User: How does an antibody grip a small surface where lysines and arginines lie among exposed nonpolar side chains? The target is the H15 domain of Caenorhabditis elegans histone H1.5.

Target sequence: AHPPFINMITEAVSNLKDRKGSSRVAIFKFITAKYTLGDQVNKTNAHLRSALKKGVVSKVLVQTNGIGANGRFRLAV

Starting antibody Fv: VH: QVQLVQSGAEVKKPGSSVKVSCKASGYTSTTFAIEWVRQAPGQGLEWMGIIDTGNGRTDYNQRFKGRVTITADESTSTAYMELSSLRSEDTAVYYCARELFIGDDTTELWGQGTLVTVSS VL: DIVMTQTPLSLSVTPGQPASISCRSSQSLLLDNIFNELHWYLQKPGQSPQLLIYEVSNRASGVPDRFSGSGSGTDFTLKISRVEAEDVGVYYCMQILQSPYTFGQGTKLEIK

Expert: It has to cover nonpolar surface while compensating any charged groups it strips of water. All structures and outcomes here are computed, with nothing measured in a lab. Each step is compared with the template, the best design so far. Numbering is sequential along each chain; binder residues carry VH or VL, and the rest are the target's.

User: The first step combines VH Ile50 to Trp with VH Asp104 to Gln. The isoleucine, in CDR-H2, rests against target Ile67; the aspartate, in CDR-H3, has no steady partner. Any predicted binding penalty?

Expert: Yes, a large one. No reliable pose emerges, so there are no new contacts to read. Tryptophan may be too bulky beside Ile67, but the two replacements cannot be separated.

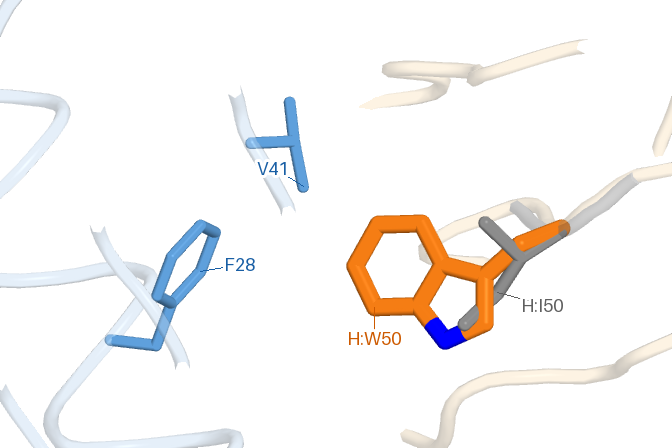
VH Ile50 to Trp, with the old binder laid onto the new pose, the old side chain gray, the new one orange, and target Phe28 and Val41 blue. These views use one predicted model apiece and draw its polar contacts as dashes; only those that persist from model to model count as bonds in the text.

User: VL Ser99 in CDR-L3 makes no lasting target contact. What is the expected affinity change for VL Ser99 to Phe?

Expert: None to speak of, so the template stays. The ring reaches target Ile67, but VH already covers that residue, which may leave little to gain.

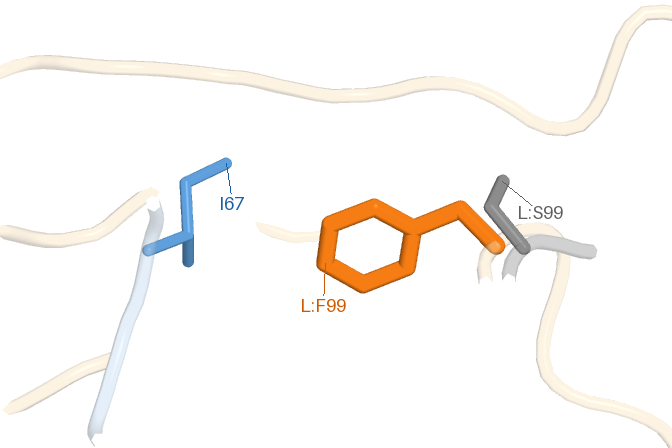
VL Ser99 to Phe, with target Ile67.

User: VH Thr106 in CDR-H3 has no steady contact, and VL Val56 in CDR-L2 grazes target Asn42. Is modelled binding impaired by VH Thr106 to His plus VL Val56 to Tyr?

Expert: Yes, severely. The histidine finds no partner, while the tyrosine lies against Asn42. Elsewhere, aromatic contacts with target Val57, Lys54 and Arg24 disappear. The larger ring may disturb the fit, though either replacement could be responsible.

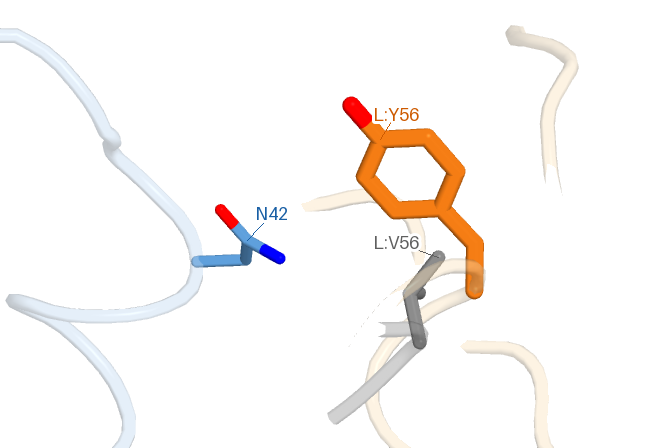
VL Val56 to Tyr, with target Asn42.

User: VL Leu31 in CDR-L1 leans on target Val25. Can I order VL Leu31 to His without expecting to lose binding?

Expert: No, predicted binding drops. Histidine hydrogen-bonds to target Arg24 in place of the Val25 contact, and VL Glu37 loses its bond to Asn45. The new polar contact seems poor compensation for nonpolar packing.

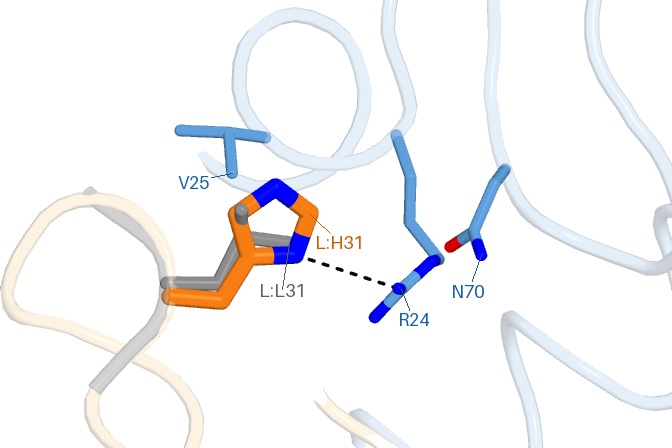
VL Leu31 to His, with target Arg24, Val25 and Asn70.

User: VH Phe101 in CDR-H3 lies against target Lys54. Should I expect VH Phe101 to Glu to boost binding?

Expert: No, expect a steep decline. Despite its opposite charge, glutamate only brushes Lys54, and new contacts from neighbouring loop residues do not compensate. Lysine has a long hydrocarbon stem, which the ring probably covers better.

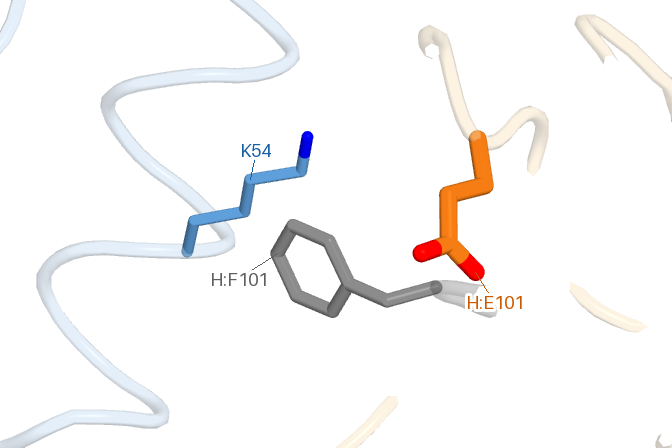
VH Phe101 to Glu, with target Lys54 and the old binder laid onto the new pose.

User: VL Asn58 in CDR-L2 hydrogen-bonds to the backbone of target Asn42 and touches Lys43. Any predicted penalty from VL Asn58 to Tyr?

Expert: Yes, a heavy one. Tyrosine contacts target Gln40, Asn42 and Lys43, bonding to Gln40 and the Lys43 backbone, but CDR-L1 loses packing against Lys29 and Arg24. Making room for the ring may cost more than its contacts return.

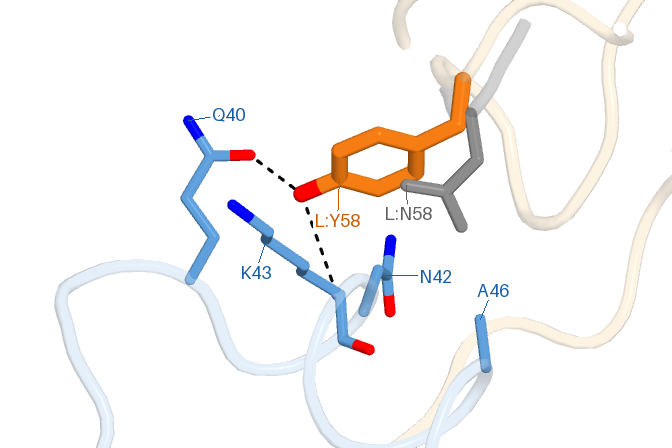
VL Asn58 to Tyr, with target Gln40, Asn42, Lys43 and Ala46.

User: Next come VH Asp104 to Lys, at a position without steady contact, and VL Glu55 to Asp. That CDR-L2 glutamate forms a salt bridge with target Arg49, bonds to Asn45, and rests against Ala46 and Arg49. What affinity change is expected?

Expert: Essentially none, and neither is kept. The lysine has no steady partner. The shorter acid gives up the packing but retains both polar interactions, which may be what matters most there.

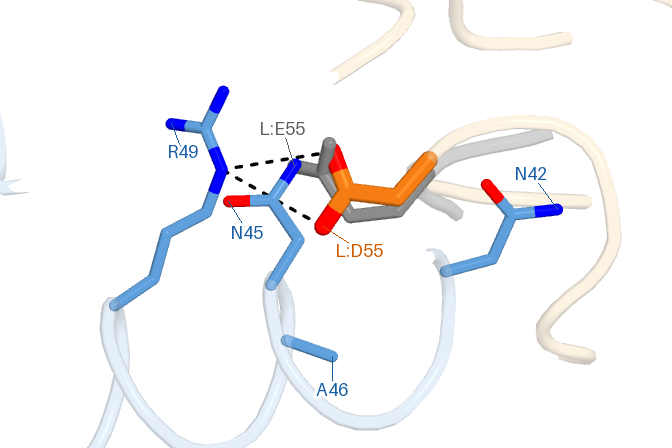
VL Glu55 to Asp, with target Asn42, Asn45, Ala46 and Arg49.

User: VL Phe35 in CDR-L1 nestles among target Arg24, Val25, Phe28, Val41 and Asn45. Is predicted binding impaired by VL Phe35 to Val?

Expert: Yes, greatly. The complex no longer has a dependable pose. Valine is also nonpolar, but probably too short to fill the space between these two target helices.

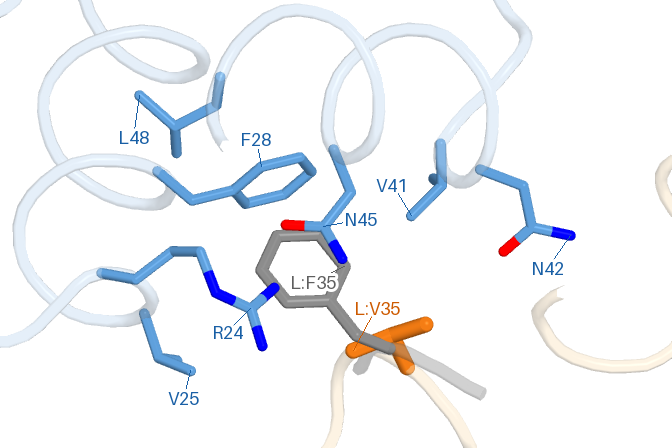
VL Phe35 to Val, with target Arg24, Val25, Phe28, Val41, Asn42, Asn45 and Leu48.

User: VH Phe32 in CDR-H1 covers target Lys53, Lys54 and Val57, while VH Thr106 lacks a partner. Can I order VH Phe32 to Pro with VH Thr106 to Glu without worrying about binding?

Expert: Yes, binding is predicted to hold steady, though the template stays. Proline just skims Val57, while the glutamate forms a salt bridge with Lys53. A gain may offset a loss, or both effects may be small.

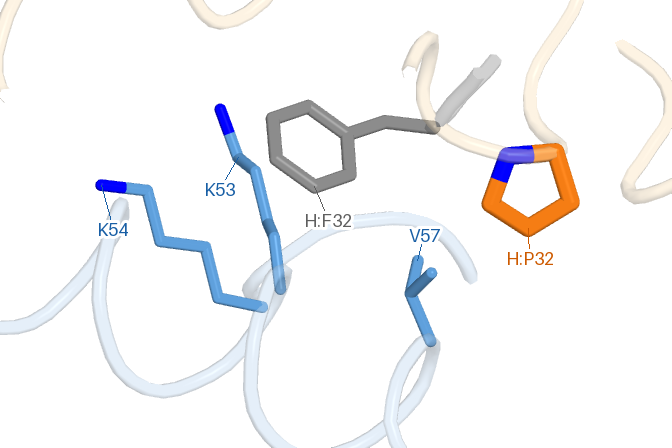
VH Phe32 to Pro, with target Lys53, Lys54 and Val57.

User: VL Asp32 in CDR-L1 sits against target Val25. Should I expect a boost from VL Asp32 to Leu?

Expert: No, expect a large decline. Leucine still meets Val25, but VL Glu37 loses its links to target Asn45 and Arg49. A bulkier nonpolar residue may reshape the loop at the expense of those polar contacts.

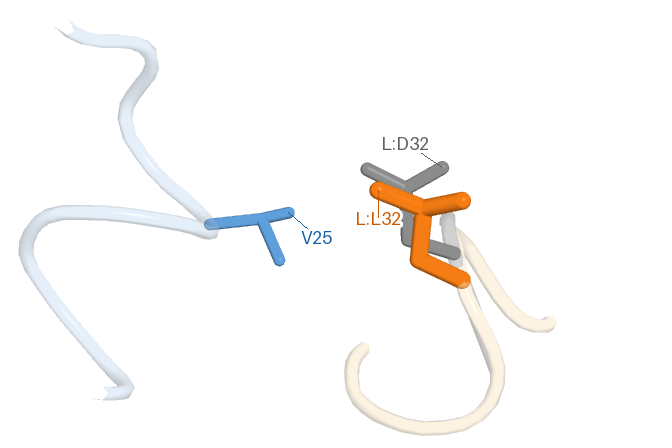
VL Asp32 to Leu, with target Val25.

User: VL Ile34, in the same loop, contacts target Phe28 and Lys29. Any computed binding penalty from VL Ile34 to Leu?

Expert: Yes, a large one. Leucine keeps both partners, although VL Glu55 loses its packing against target Ala46 and Arg49. Branching position may matter, but the contacts do not explain so big an effect.

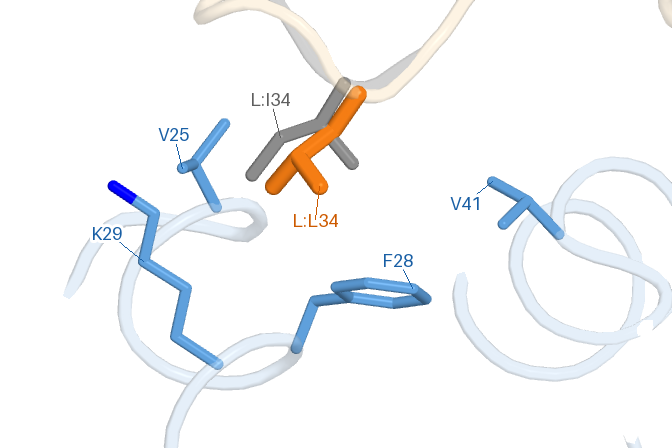
VL Ile34 to Leu, with target Val25, Phe28, Lys29 and Val41.

User: Now VL Glu55 to Asp comes with VL Asn58 to Met. The glutamate engages target Asn45, Ala46 and Arg49, and the asparagine engages Asn42 and Lys43. What is the expected affinity change?

Expert: A decrease. Aspartate keeps only the Arg49 salt bridge. Methionine touches Asn42, Lys43 and Ala46, but the bond to the Asn42 backbone is gone. Since the aspartate is tolerated in another pairing, methionine is the likelier cause, though it is not isolated.

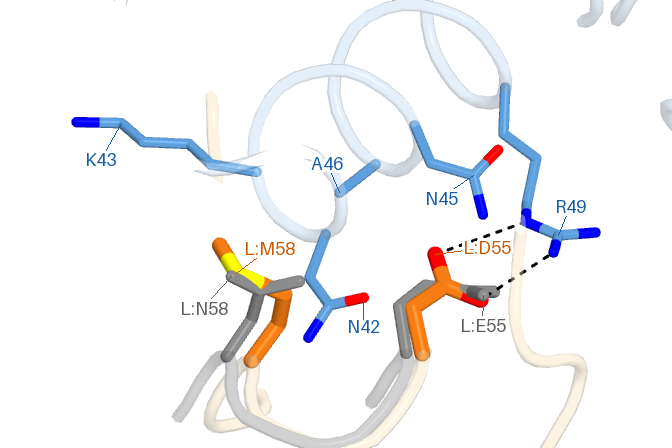
VL Glu55 to Asp and VL Asn58 to Met, with target Asn42, Lys43, Asn45, Ala46 and Arg49.

User: VL Val56 makes only glancing contact with target Asn42. Is modelled binding impaired by VL Val56 to Asn?

Expert: Yes, sharply, and the pose becomes uncertain. So faint a contact cannot explain that; the valine may instead support the shape of CDR-L2.

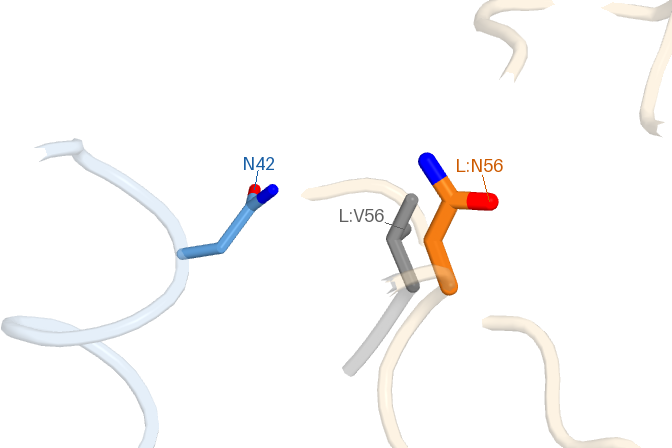
VL Val56 to Asn, with target Asn42.

User: Back to VL Asp32, against target Val25. Can I order VL Asp32 to Gly without expecting to lose binding?

Expert: Yes, predicted binding improves, and this becomes the template. Glycine hardly touches Val25 and adds no contacts. Its small size or backbone freedom may let the loop settle, which would also fit the poor result with leucine.

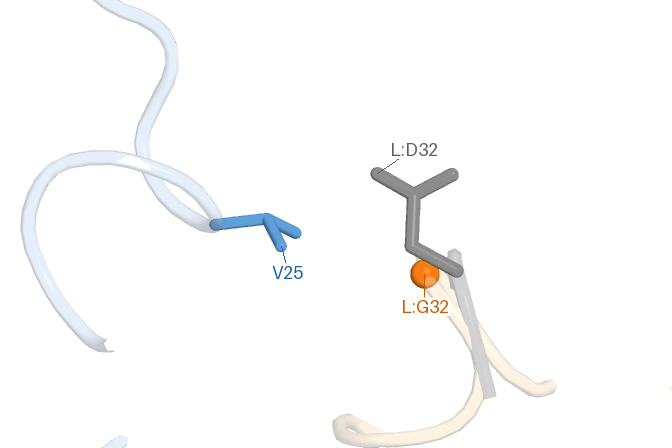
VL Asp32 to Gly, with target Val25.

User: VL Glu37 in CDR-L1 forms salt bridges with target Arg24 and Arg49 and a hydrogen bond with Asn45. Should I expect VL Glu37 to Leu to boost binding?

Expert: No, expect a major decline. Leucine merely grazes Arg24, and the pose shifts. Removing an acid shared by two arginines probably leaves their charges poorly compensated.

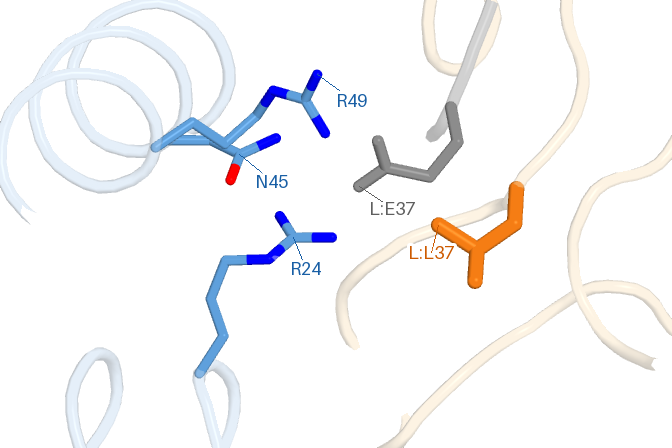
VL Glu37 to Leu, with target Arg24, Asn45 and Arg49.

User: VL Ile96 in CDR-L3 lightly touches target Arg49 and Asn70. Any predicted penalty from VL Ile96 to Tyr?

Expert: Yes, a severe one. Tyrosine touches the same pair no more firmly, while CDR-H1 contacts rearrange and VH Phe32 leaves target Lys53 and Lys54. The added bulk may nudge the target, but the local contacts give no clear reason.

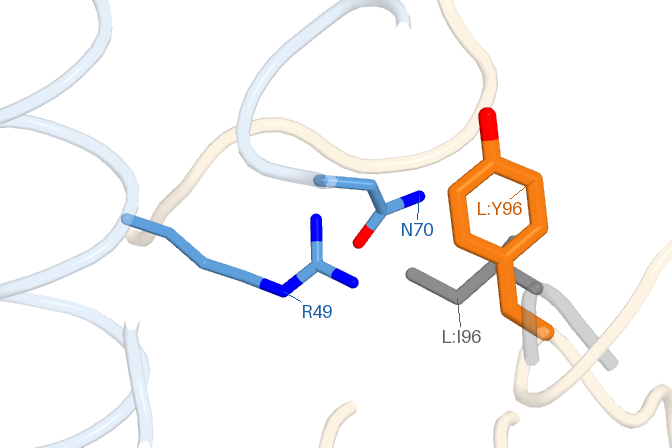
VL Ile96 to Tyr, with target Arg49 and Asn70.

User: In CDR-H1, VH Thr31 brushes target Val57 and VH Ala33 has no steady contact. What affinity change is expected for VH Thr31 to Ser with VH Ala33 to Glu?

Expert: A slight increase, and both enter the template. Serine still brushes Val57. Glutamate forms a salt bridge with target Lys53, touches Gly68 and hydrogen-bonds to its backbone, while VH Phe32 loses its contacts. The acid plausibly helps, but neither replacement is tested alone.

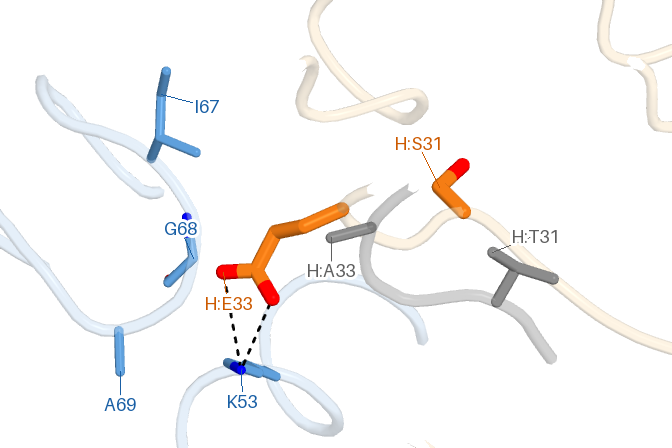
VH Ala33 to Glu and VH Thr31 to Ser, with target Lys53, Ile67, Gly68 and Ala69.

User: In this template, neither VH Ser29 nor VH Phe32 in CDR-H1 has a steady partner. Is predicted binding impaired by VH Ser29 to Phe with VH Phe32 to Pro?

Expert: Not at all; it is slightly enhanced, and both are kept. The new ring lies against target Lys54 and proline meets Val57, though VH Asp52 leaves Ile67 and VL Asn58 leaves Lys43. Together the replacements may restore the loop's nonpolar cover of the helix.

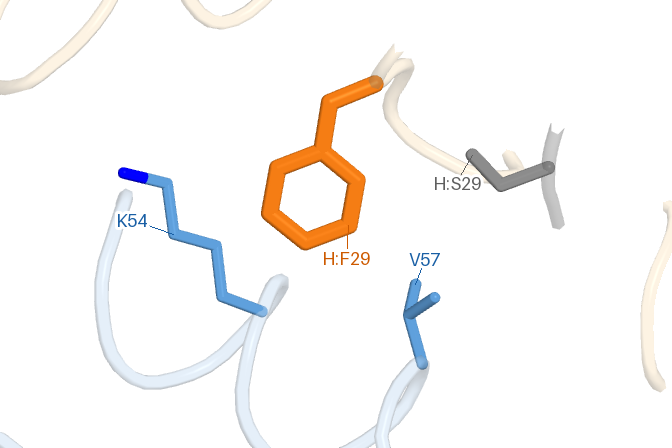
VH Ser29 to Phe, with target Lys54 and Val57 and the old binder laid onto the new pose.

User: Which design ranks best overall?

Expert: The one carrying VL Asp32 to Gly, VH Ser29 to Phe, VH Thr31 to Ser, VH Phe32 to Pro and VH Ala33 to Glu. It ranks far above the start in predicted binding, with a confidently modelled interface.

Its sequence: VH: QVQLVQSGAEVKKPGSSVKVSCKASGYTFTSPEIEWVRQAPGQGLEWMGIIDTGNGRTDYNQRFKGRVTITADESTSTAYMELSSLRSEDTAVYYCARELFIGDDTTELWGQGTLVTVSS VL: DIVMTQTPLSLSVTPGQPASISCRSSQSLLLGNIFNELHWYLQKPGQSPQLLIYEVSNRASGVPDRFSGSGSGTDFTLKISRVEAEDVGVYYCMQILQSPYTFGQGTKLEIK

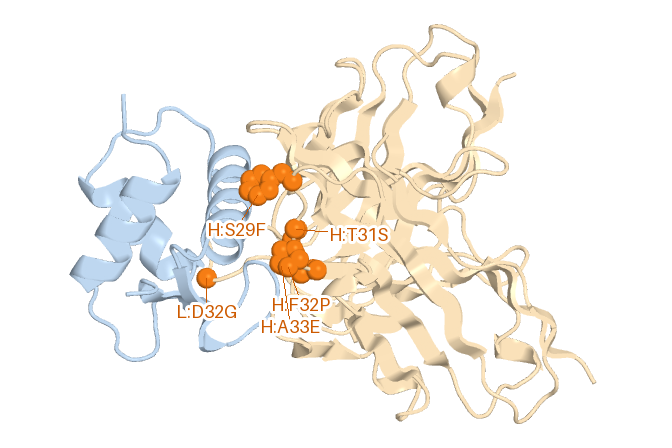
The whole final complex, with the target pale blue, the binder pale orange, and side chains that differ from the start as orange spheres.

User: So what does this target want from a binder?

Expert: The predictions favor precisely placed acids: VL Glu37 between target Arg24 and Arg49, an acid at VL position 55 for Arg49, and VH Glu33 and VH Glu99 at Lys53. They also favor aromatic rings, with VL Phe35 in the patch around target Val25, Phe28 and Val41, and VH Phe101 along Lys54.

Around these, the preferred design keeps aliphatic side chains at VL Leu31, VL Ile34, VL Val56 and VH Ile50, and bonds to the target backbone from VL Asn58 and the untested VH Arg57. Glycine suits VL position 32, and VH Phe29 with VH Pro32 adds a little as a pair.

The predictions argue against removing the VL Glu37 charge, shrinking VL Phe35, trading VH Phe101 for an acid, or adding bulk at VL positions 32, 58 and 96. Even leucine for VL Ile34 is disfavored, and extra contacts alone do not ensure better predicted binding.